# Side-chain replacements in a nanobody against an MgtE domain protein

The target was a magnesium transporter MgtE intracellular domain-containing protein from Paenibacillus.

Target sequence: MIKLNQYEYKEEYTYYMLQALREGDKEVFRKDFLNLHPTDQTEFFLSLDDNRRLRIYSFLHPTEFSEIFSELNPDMQKKIIVELDRKYAIDMLNELPSDDAADFFGLLTHKEADFFLTRMEKDAFL

Starting nanobody, numbered sequentially along the chain: QVQLVESGGGLVQAEGSLRLSCLVSGDDLVIILMGWYRQAPGKQREFVARIILDRSISYADSVRGRFTISKDNSKKTLYLQMGSLQPEDTAVYYCRLKADGWYWGQGTQVTVSS

In silico complex, binder last:
């Protein structure tokens, strides 16, 4: 695990992650990104424009993104949840710790919370 | 280990009332959703009522106005007050929970006679 503010080659490390993201090199990006401390993962994510965020969603598993999502402030969580593919969002929300999930659902309207929770529920729609 | 235990089922005449209870056992649970489902013989299990985060309550159309869902957090118990019962309400009623995972109770039989 690498902390960027203590890493001698911080600018080079960030540059190669951005380059891998730009070039669509998923495995190079995942190796370098997933080796970061969670705080640095979140800071890198927050520095990205819309197009690069969309690409990150295709490179990360729902479990991996759930850890970033948990660190986002409420306004950003509401913005990001609508950017995600519906299936990916459902899978990611199912990976959240229950206290983080409760906090997120507390931000939503009744209709929005019902939408997500009923789709997360595996047996309830039969 | 999370466990849900329903009680309060039984035989009741049409237009009668019952109150179902669901006791939740488990340590340090953050509860997101609790609810009631039911399954009549030969039919699929269907939604009855749910509470999300102690404030958002939903009912199936078939029970709206007749059933009331509630909970007592100090007793870790979910309730379903069923009024104006009809023979078509006859089913096994199941407690449902979303916390660290999704859980079902074992069910309690409700039988409504004419």
């Amino acid at each position: 695990m690498i902390k960027l503010n203590q890493y001698e080659y911080k600018e080079e490390y960030t540059y190669y992650m951005l380059q891998a993201l730009r070039e669509g090199d998923k495995e190079v990006f995942r190796k370098d990104f997933l080796n970061l401390h969670p705080t640095d993962q979140t800071e890198f994510f927050l520095s990205l424009d819309d197009n690069r965020r969309l690409r990150i969603y295709s490179f990360l598993h729902p479990t991996e993104f759930s850890e970033i999502f948990s660190e986002l402030n409420p306004d950003m969580q509401k913005k990001i949840i609508v950017e995600l593919d519906r299936k990916y969002a459902i899978d990611m929300l199912n990976e959240l710790p229950s206290d983080d999930a409760a906090d997120f659902f507390g931000l939503l309207t009744h209709k929005e919370a019902d939408f997500f929770l009923t789709r997360m529920e595996k047996d309830a729609f039969l | 280990q999370v466990q849900l235990v329903e009680s309060g089922g039984g035989l009741v005449q049409a237009e009668g009332s019952l109150r179902l209870s669901c006791l939740v056992s488990g340590d340090d649970l953050v509860i997101i959703l609790m609810g009631w489902y039911r399954q009549a013989p030969g039919k699929q299990r269907e939604f009855v009522a749910r509470i999300i985060l102690d404030r958002s309550i939903s009912y199936a159309d078939s029970v709206r106005g007749r059933f009331t869902i509630s909970k007592d957090n100090s007793k870790k118990t979910l309730y379903l007050q069923m009024g104006s019962l009809q023979p078509e309400d006859t089913a096994v009623y199941y407690c449902r929970l979303k916390a660290d995972g999704w859980y079902w109770g074992q069910g309690t039989q409700v039988t409504v006679s004419s």

All structures and binding outcomes here came from computation, not measurement.

## Methionine in place of Ile52

Methionine in place of the binder's Ile52 was strongly disfavored by the calculation. This CDR2 isoleucine had rested against target Leu117. The mutant could not be placed reliably, so a preference for a compact, branched side chain was only a guess.

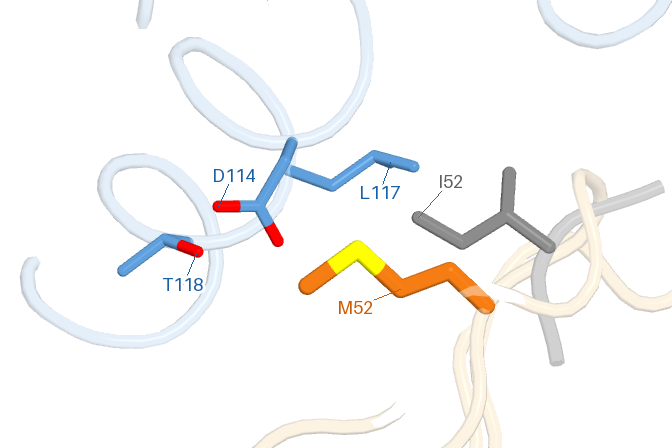
Methionine (orange) in place of Ile52 (gray), with target Asp114, Leu117 and Thr118 (blue). The close-ups each come from a single predicted structure, whose polar contacts are dashed; the text goes by what most predictions agree on, which may be fewer bonds.

## Tyrosine in place of Ser56

With tyrosine in place of Ser56 in CDR2, the nanobody was predicted to bind much more tightly. Serine had contacted only target His110, whereas tyrosine lay against Thr109, His110 and Ala113 and hydrogen-bonded to the Leu108 backbone. Its long ring probably covered more surface while carrying a hydroxyl within reach of that backbone.

Elsewhere, binder Leu33 met target Leu117, binder Ile52 met target Ala113, and binder Ser58 hydrogen-bonded to target His110. This mutant became the best design so far.

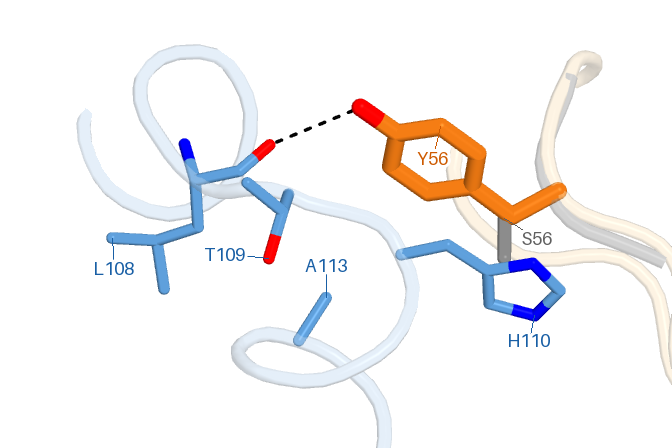
Tyrosine in place of Ser56, with target Leu108, Thr109, His110 and Ala113.

## Arginine in place of Tyr56, valine of Ile57, proline of Ala99

The modelled interaction got much weaker with arginine in place of Tyr56, valine in place of Ile57 and proline in place of Ala99. No reliable complex emerged. Binder Ile57 and Ala99 had only grazed target His110 and Ser98, respectively, so losing the tyrosine was a plausible cause, although proline could also have distorted CDR3.

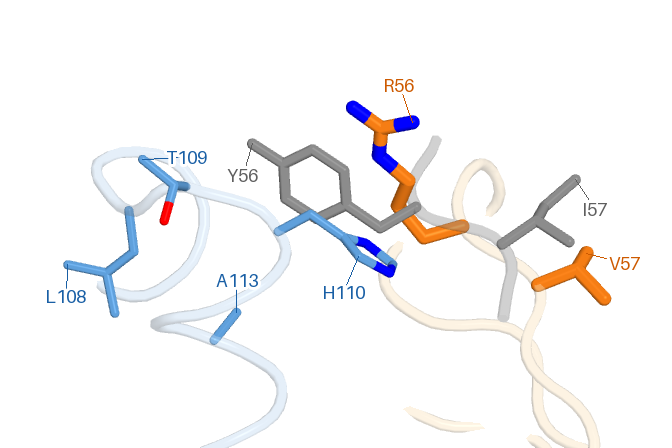
Arginine in place of Tyr56 and valine in place of Ile57, with target Leu108, Thr109, His110 and Ala113.

## Methionine in place of Leu53, histidine of Asp100, isoleucine of Trp102

Methionine in place of Leu53, histidine in place of Asp100 and isoleucine in place of Trp102 were together computed to be highly unfavorable. Leu53 in CDR2 had touched target Ala102 and Phe105. In CDR3, Asp100 had hardly reached the target, but Trp102 had covered target Leu117, Met120 and Glu121 and hydrogen-bonded to the Met120 backbone. Isoleucine lacks tryptophan's broad ring and side-chain donor, which may have mattered, but the mutant's position was uncertain.

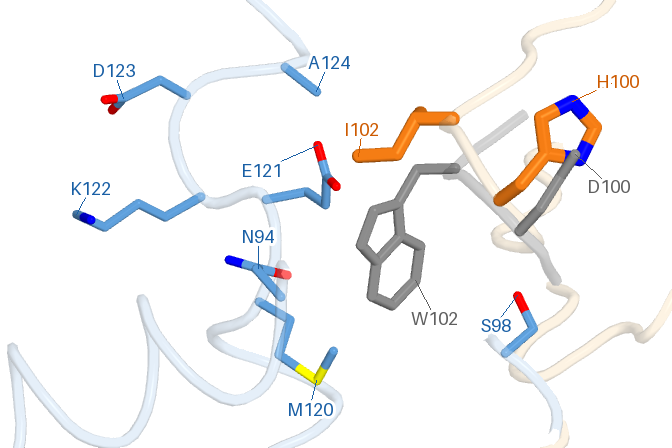
Isoleucine in place of Trp102 and histidine in place of Asp100, with target residues including Ser98, Met120 and Glu121.

## Phenylalanine in place of Ile32, serine of Arg96, tyrosine of Trp102

A mutant with phenylalanine in place of Ile32, serine in place of Arg96 and tyrosine in place of Trp102 was predicted to bind far more weakly. Ile32 in CDR1 had nestled against target Ala101, Ala102 and Leu117, and Arg96 in CDR3 had formed a salt bridge with target Glu121. Without a dependable model, possible crowding could not be separated from lost contacts.

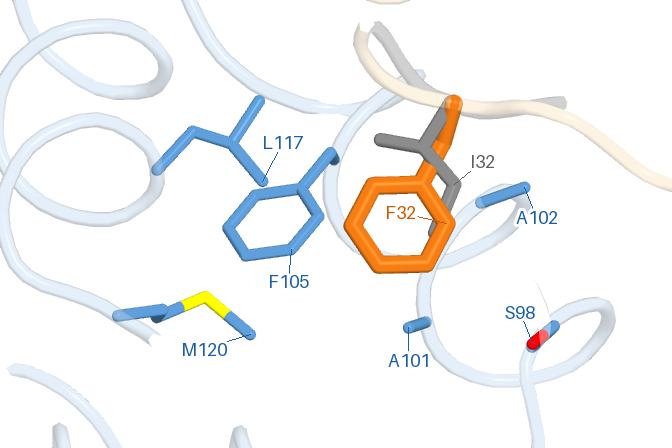
Phenylalanine in place of Ile32, with target residues including Ala101, Ala102, Phe105 and Leu117.

## Asparagine in place of Asp100

Asparagine in place of Asp100 left the modelled interaction essentially unchanged. Both side chains merely brushed target Ser98, suggesting that the charge mattered little in this setting. The replacement was not kept.

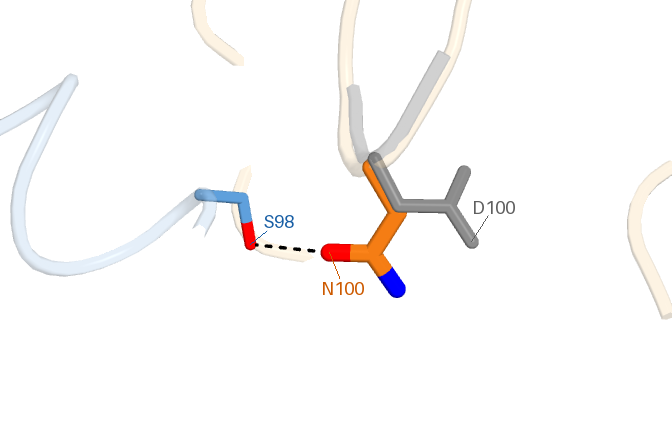
Asparagine in place of Asp100, with target Ser98.

## Glycine in place of Tyr56, lysine of Ser58, arginine of Lys98

The calculation strongly disfavored glycine in place of Tyr56 combined with lysine in place of Ser58 and arginine in place of Lys98. Binder Lys58 traded serine's hydrogen bonds to target His110 and Asp114 for a salt bridge with Asp114, and Arg98 in CDR3 gained a hydrogen bond to target Asn94. Glycine, however, scarcely reached target His110, and binder Ile52 lost contact with target Ala113. The new polar contacts apparently could not make up for the missing ring.

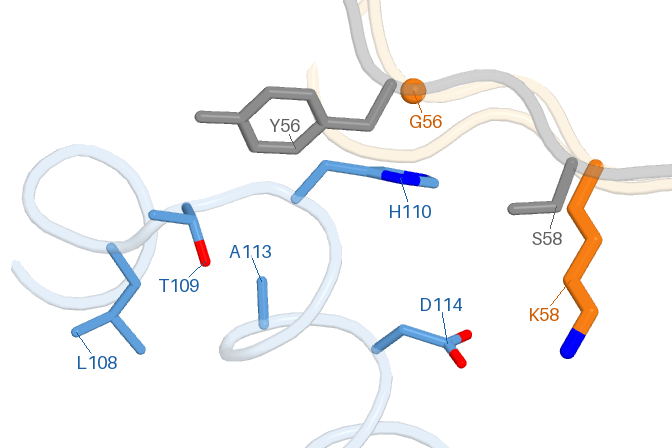
Glycine in place of Tyr56 and lysine in place of Ser58, with target Leu108, Thr109, His110, Ala113 and Asp114.

## Threonine in place of Leu33

Threonine in place of Leu33 in CDR1 was computed to be favorable. Both residues touched target Leu117, and the differences lay nearby. Binder Arg50 gained contact with that leucine and a hydrogen bond to target Thr118, while binder Ile32 shifted from target Leu117 to Phe105. Binder Ile52 lost contact with target Asp114, and binder Arg96 lost its salt bridge.

The smaller side chain may have let its neighbors settle more comfortably. This mutant became the best design so far.

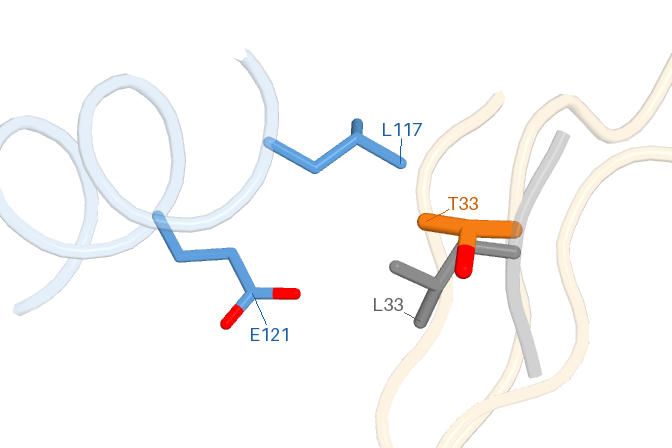
Threonine in place of Leu33, with target Leu117 and Glu121.

## Threonine in place of Arg55

Threonine in place of Arg55 in CDR2 made the modelled interaction much weaker. Arginine had hydrogen-bonded to the backbone of target Gly106. Threonine was probably too short to do so, though no trustworthy structure confirmed this.

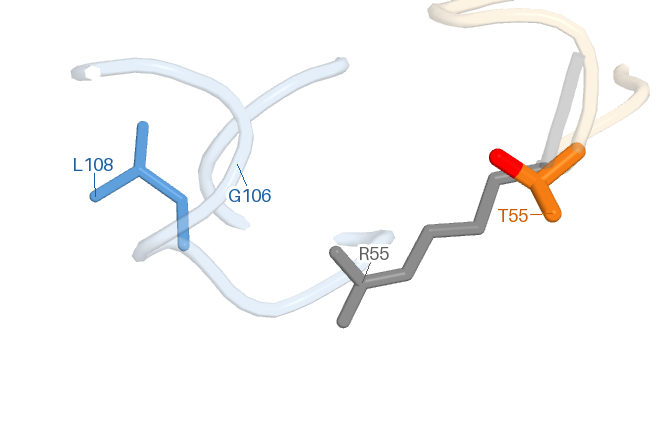
Threonine in place of Arg55, with target Gly106 and Leu108.

## Tyrosine in place of Leu53

With tyrosine in place of Leu53, the nanobody was predicted to bind much more weakly. Leucine had contacted both Ala102 and Phe105 on the target, whereas tyrosine kept only Ala102. This nonpolar patch seemed poorly suited to a larger, flat ring with a polar tip.

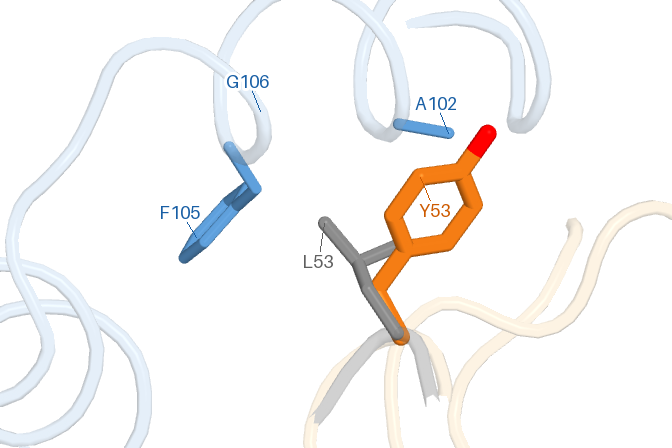
Tyrosine in place of Leu53, with target Ala102, Phe105 and Gly106.

## Leucine in place of Thr33, lysine of Ser58, tyrosine of Lys98

Leucine in place of Thr33, lysine in place of Ser58 and tyrosine in place of Lys98 were strongly disfavored as a set. They undid a favorable replacement beside target Leu117, removed a hydrogen-bonding serine, and put a ring where lysine had skimmed target Asn94 and Met120. The predicted arrangement was too uncertain to show which mattered most.

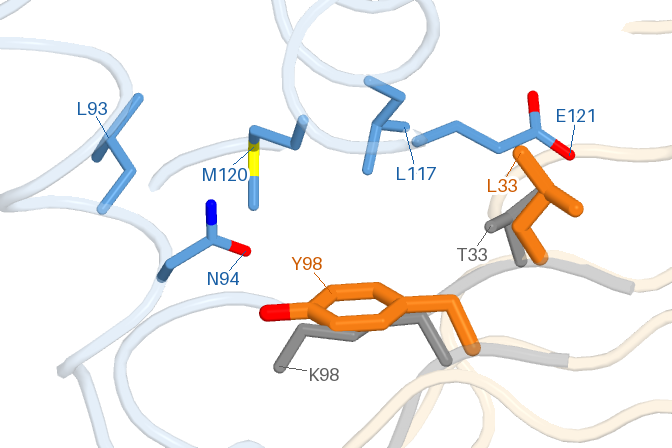
Tyrosine in place of Lys98 and leucine in place of Thr33, with target residues including Asn94, Leu117 and Met120.

## Phenylalanine in place of Ile57, isoleucine of Arg96, asparagine of Asp100

The modelled interaction got stronger with phenylalanine in place of Ile57, isoleucine in place of Arg96 and asparagine in place of Asp100. Where arginine had hydrogen-bonded to the backbone of target Glu121, isoleucine lay against Glu121 and Phe125. Binder Asn100 hydrogen-bonded to both the side chain and backbone of target Ser98. Meanwhile, binder position 57 lost its backbone hydrogen bond to target His110, and binder Val30 lost contact with target Asp99.

The gains in CDR3 plausibly outweighed these losses, but no single replacement could be credited, and asparagine alone had made no clear difference earlier. All three were carried forward in the best design so far.

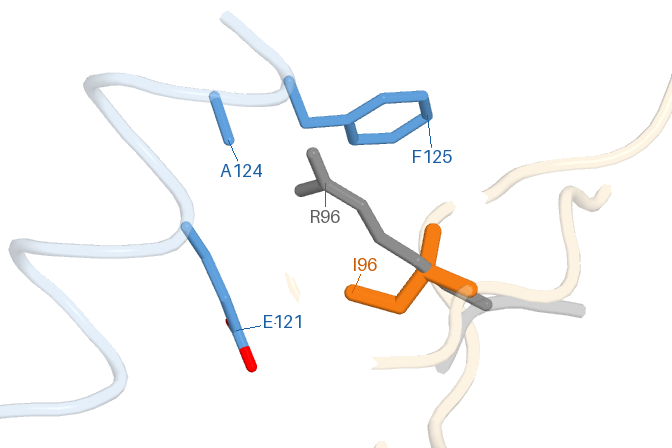
Isoleucine in place of Arg96, with target Glu121, Ala124 and Phe125.

## Isoleucine in place of Arg50

Isoleucine in place of Arg50 in CDR2 was computed to be very unfavorable. Along one target helix, arginine had formed salt bridges with Asp114 and Glu121, leaned on Leu117 and hydrogen-bonded to Thr118. The mutant had no convincing placement, probably because a short hydrocarbon cannot supply those polar interactions.

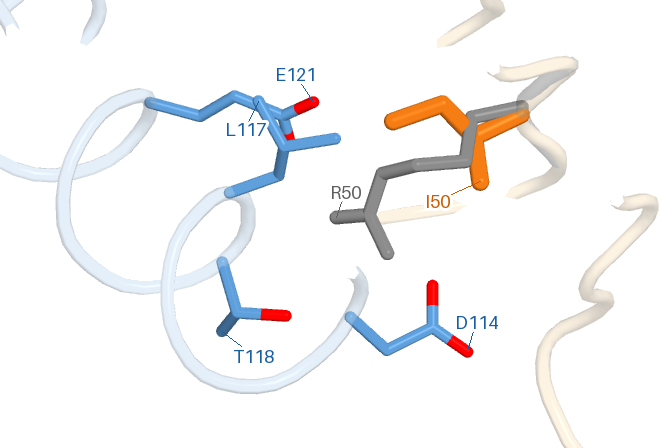
Isoleucine in place of Arg50, overlaid on the earlier design's pose, with target Asp114, Leu117, Thr118 and Glu121.

## Serine in place of Arg50, glutamine of Asn100, phenylalanine of Trp102

Much weaker binding was predicted for serine in place of Arg50, glutamine in place of Asn100 and phenylalanine in place of Trp102. Besides removing arginine's charge, the replacements lengthened the amide that had bonded to target Ser98 and removed the ring nitrogen that by then bonded to target Asn94. Any of these could have contributed, and the binding geometry remained unresolved.

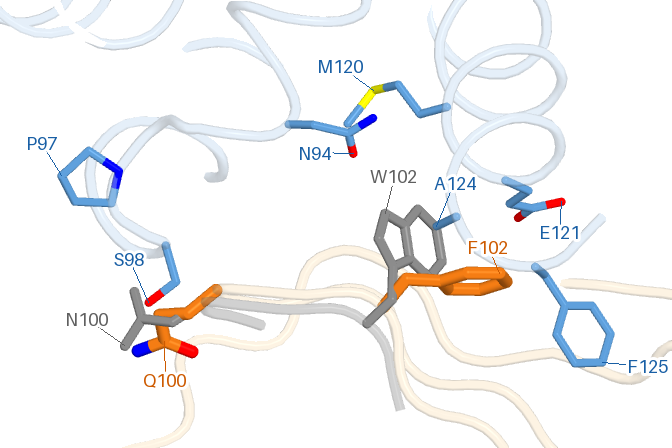
Phenylalanine in place of Trp102 and glutamine in place of Asn100, overlaid on the earlier design's pose, with target residues including Asn94, Ser98 and Met120.

## Alanine in place of Val30, leucine of Ser58, threonine of Ile96

Alanine in place of Val30, leucine in place of Ser58 and threonine in place of Ile96 were heavily disfavored by the calculation. Val30 in CDR1 had touched target Ser98, and binder Ile96 had met target Glu121 and Phe125. Smaller residues may have loosened those contacts, and leucine has no hydroxyl for target His110 and Asp114, but no reliable model showed what happened.

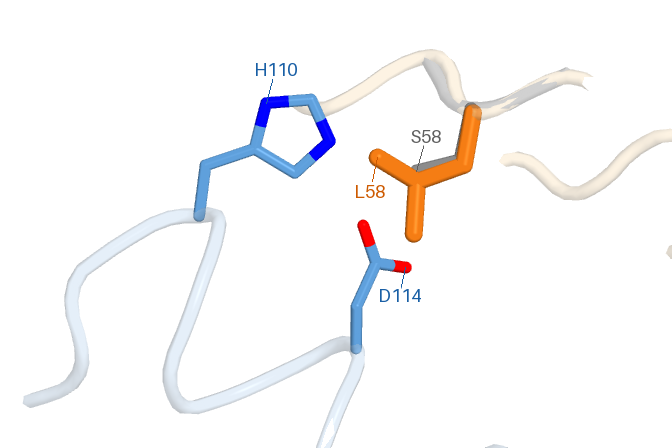
Leucine in place of Ser58, overlaid on the earlier design's pose, with target His110 and Asp114.

## Histidine in place of Leu53 and Tyr56, asparagine of Ser58

With histidine in place of both Leu53 and Tyr56, and asparagine in place of Ser58, the modelled interaction got far weaker. The original CDR2 residues had engaged the target from Ala102 to Asp114. Histidine may have been too polar at position 53 or too short at 56, though the mutant's uncertain placement left this open.

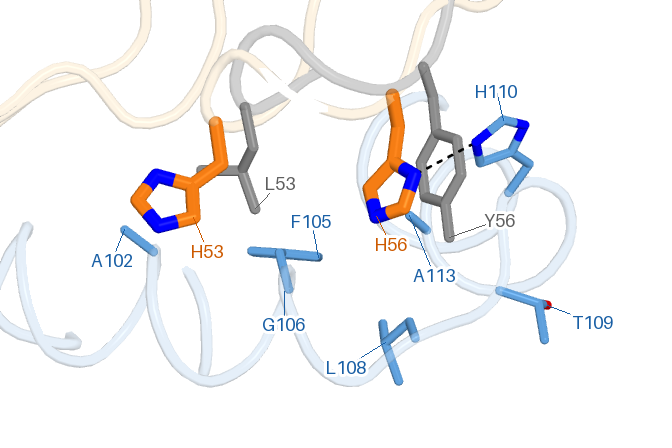
Histidine in place of Tyr56 and Leu53, with target residues including Ala102, Phe105, Leu108 and His110.

## Serine in place of Tyr56

The mutant with serine in place of Tyr56 was predicted to bind more weakly. Serine touched and hydrogen-bonded to target His110 but reached neither Thr109 nor the Leu108 backbone. This reversal supported the inference that tyrosine's reach mattered, and tyrosine stayed.

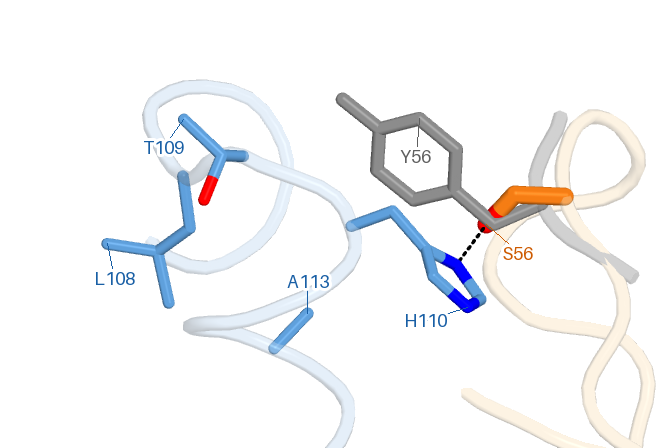
Serine in place of Tyr56, with target Leu108, Thr109, His110 and Ala113.

## The final design and what the predictions favored

The best design overall had threonine in place of Leu33, tyrosine in place of Ser56, phenylalanine in place of Ile57, isoleucine in place of Arg96 and asparagine in place of Asp100. It was predicted to bind far more tightly than the starting nanobody, with a confidently modelled interface.

Final sequence: QVQLVESGGGLVQAEGSLRLSCLVSGDDLVIITMGWYRQAPGKQREFVARIILDRYFSYADSVRGRFTISKDNSKKTLYLQMGSLQPEDTAVYYCILKANGWYWGQGTQVTVSS

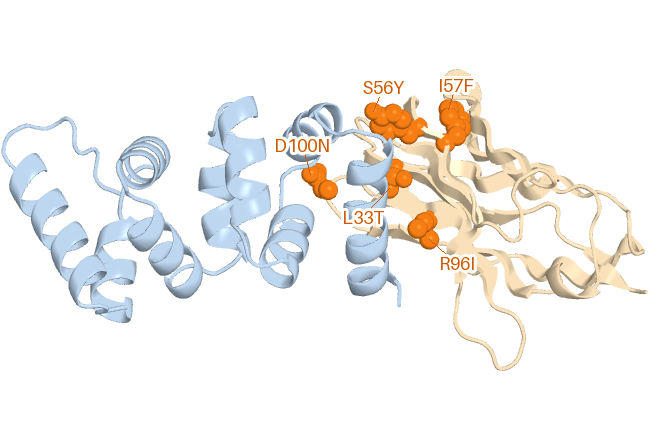
The final complex, with the target pale blue, the binder pale orange and side chains that differ from the start as orange spheres.

The clearest preferences lay in CDR2. The predictions favored arginine at 50 between target Asp114 and Glu121, and branched hydrophobic residues at 52 and 53 against target Ala113, Leu117, Ala102 and Phe105. They also favored long side chains able to hydrogen-bond to the target's backbone: arginine at 55 for Gly106 and tyrosine at 56 for Leu108. In CDR1, threonine at 33 was preferred to the bulkier leucine.

Other positions were changed only in combination, so their lessons were less certain. The favored design had isoleucines at 32 and 96 against target Phe105 and Phe125, respectively, and small hydrogen-bonding residues at 58 and 100. Its Trp102 spread across target Met120, Glu121 and Ala124. Framework Tyr37, Arg45, Tyr94 and Trp104 also gathered around target Phe125 but were never varied.

The predictions argued against methionine at binder position 52, tyrosine at 53, and the shorter side chains tried at 50, 55 and 56. They also disfavored giving up the ring of Tyr56, even when a new salt bridge and hydrogen bond formed elsewhere.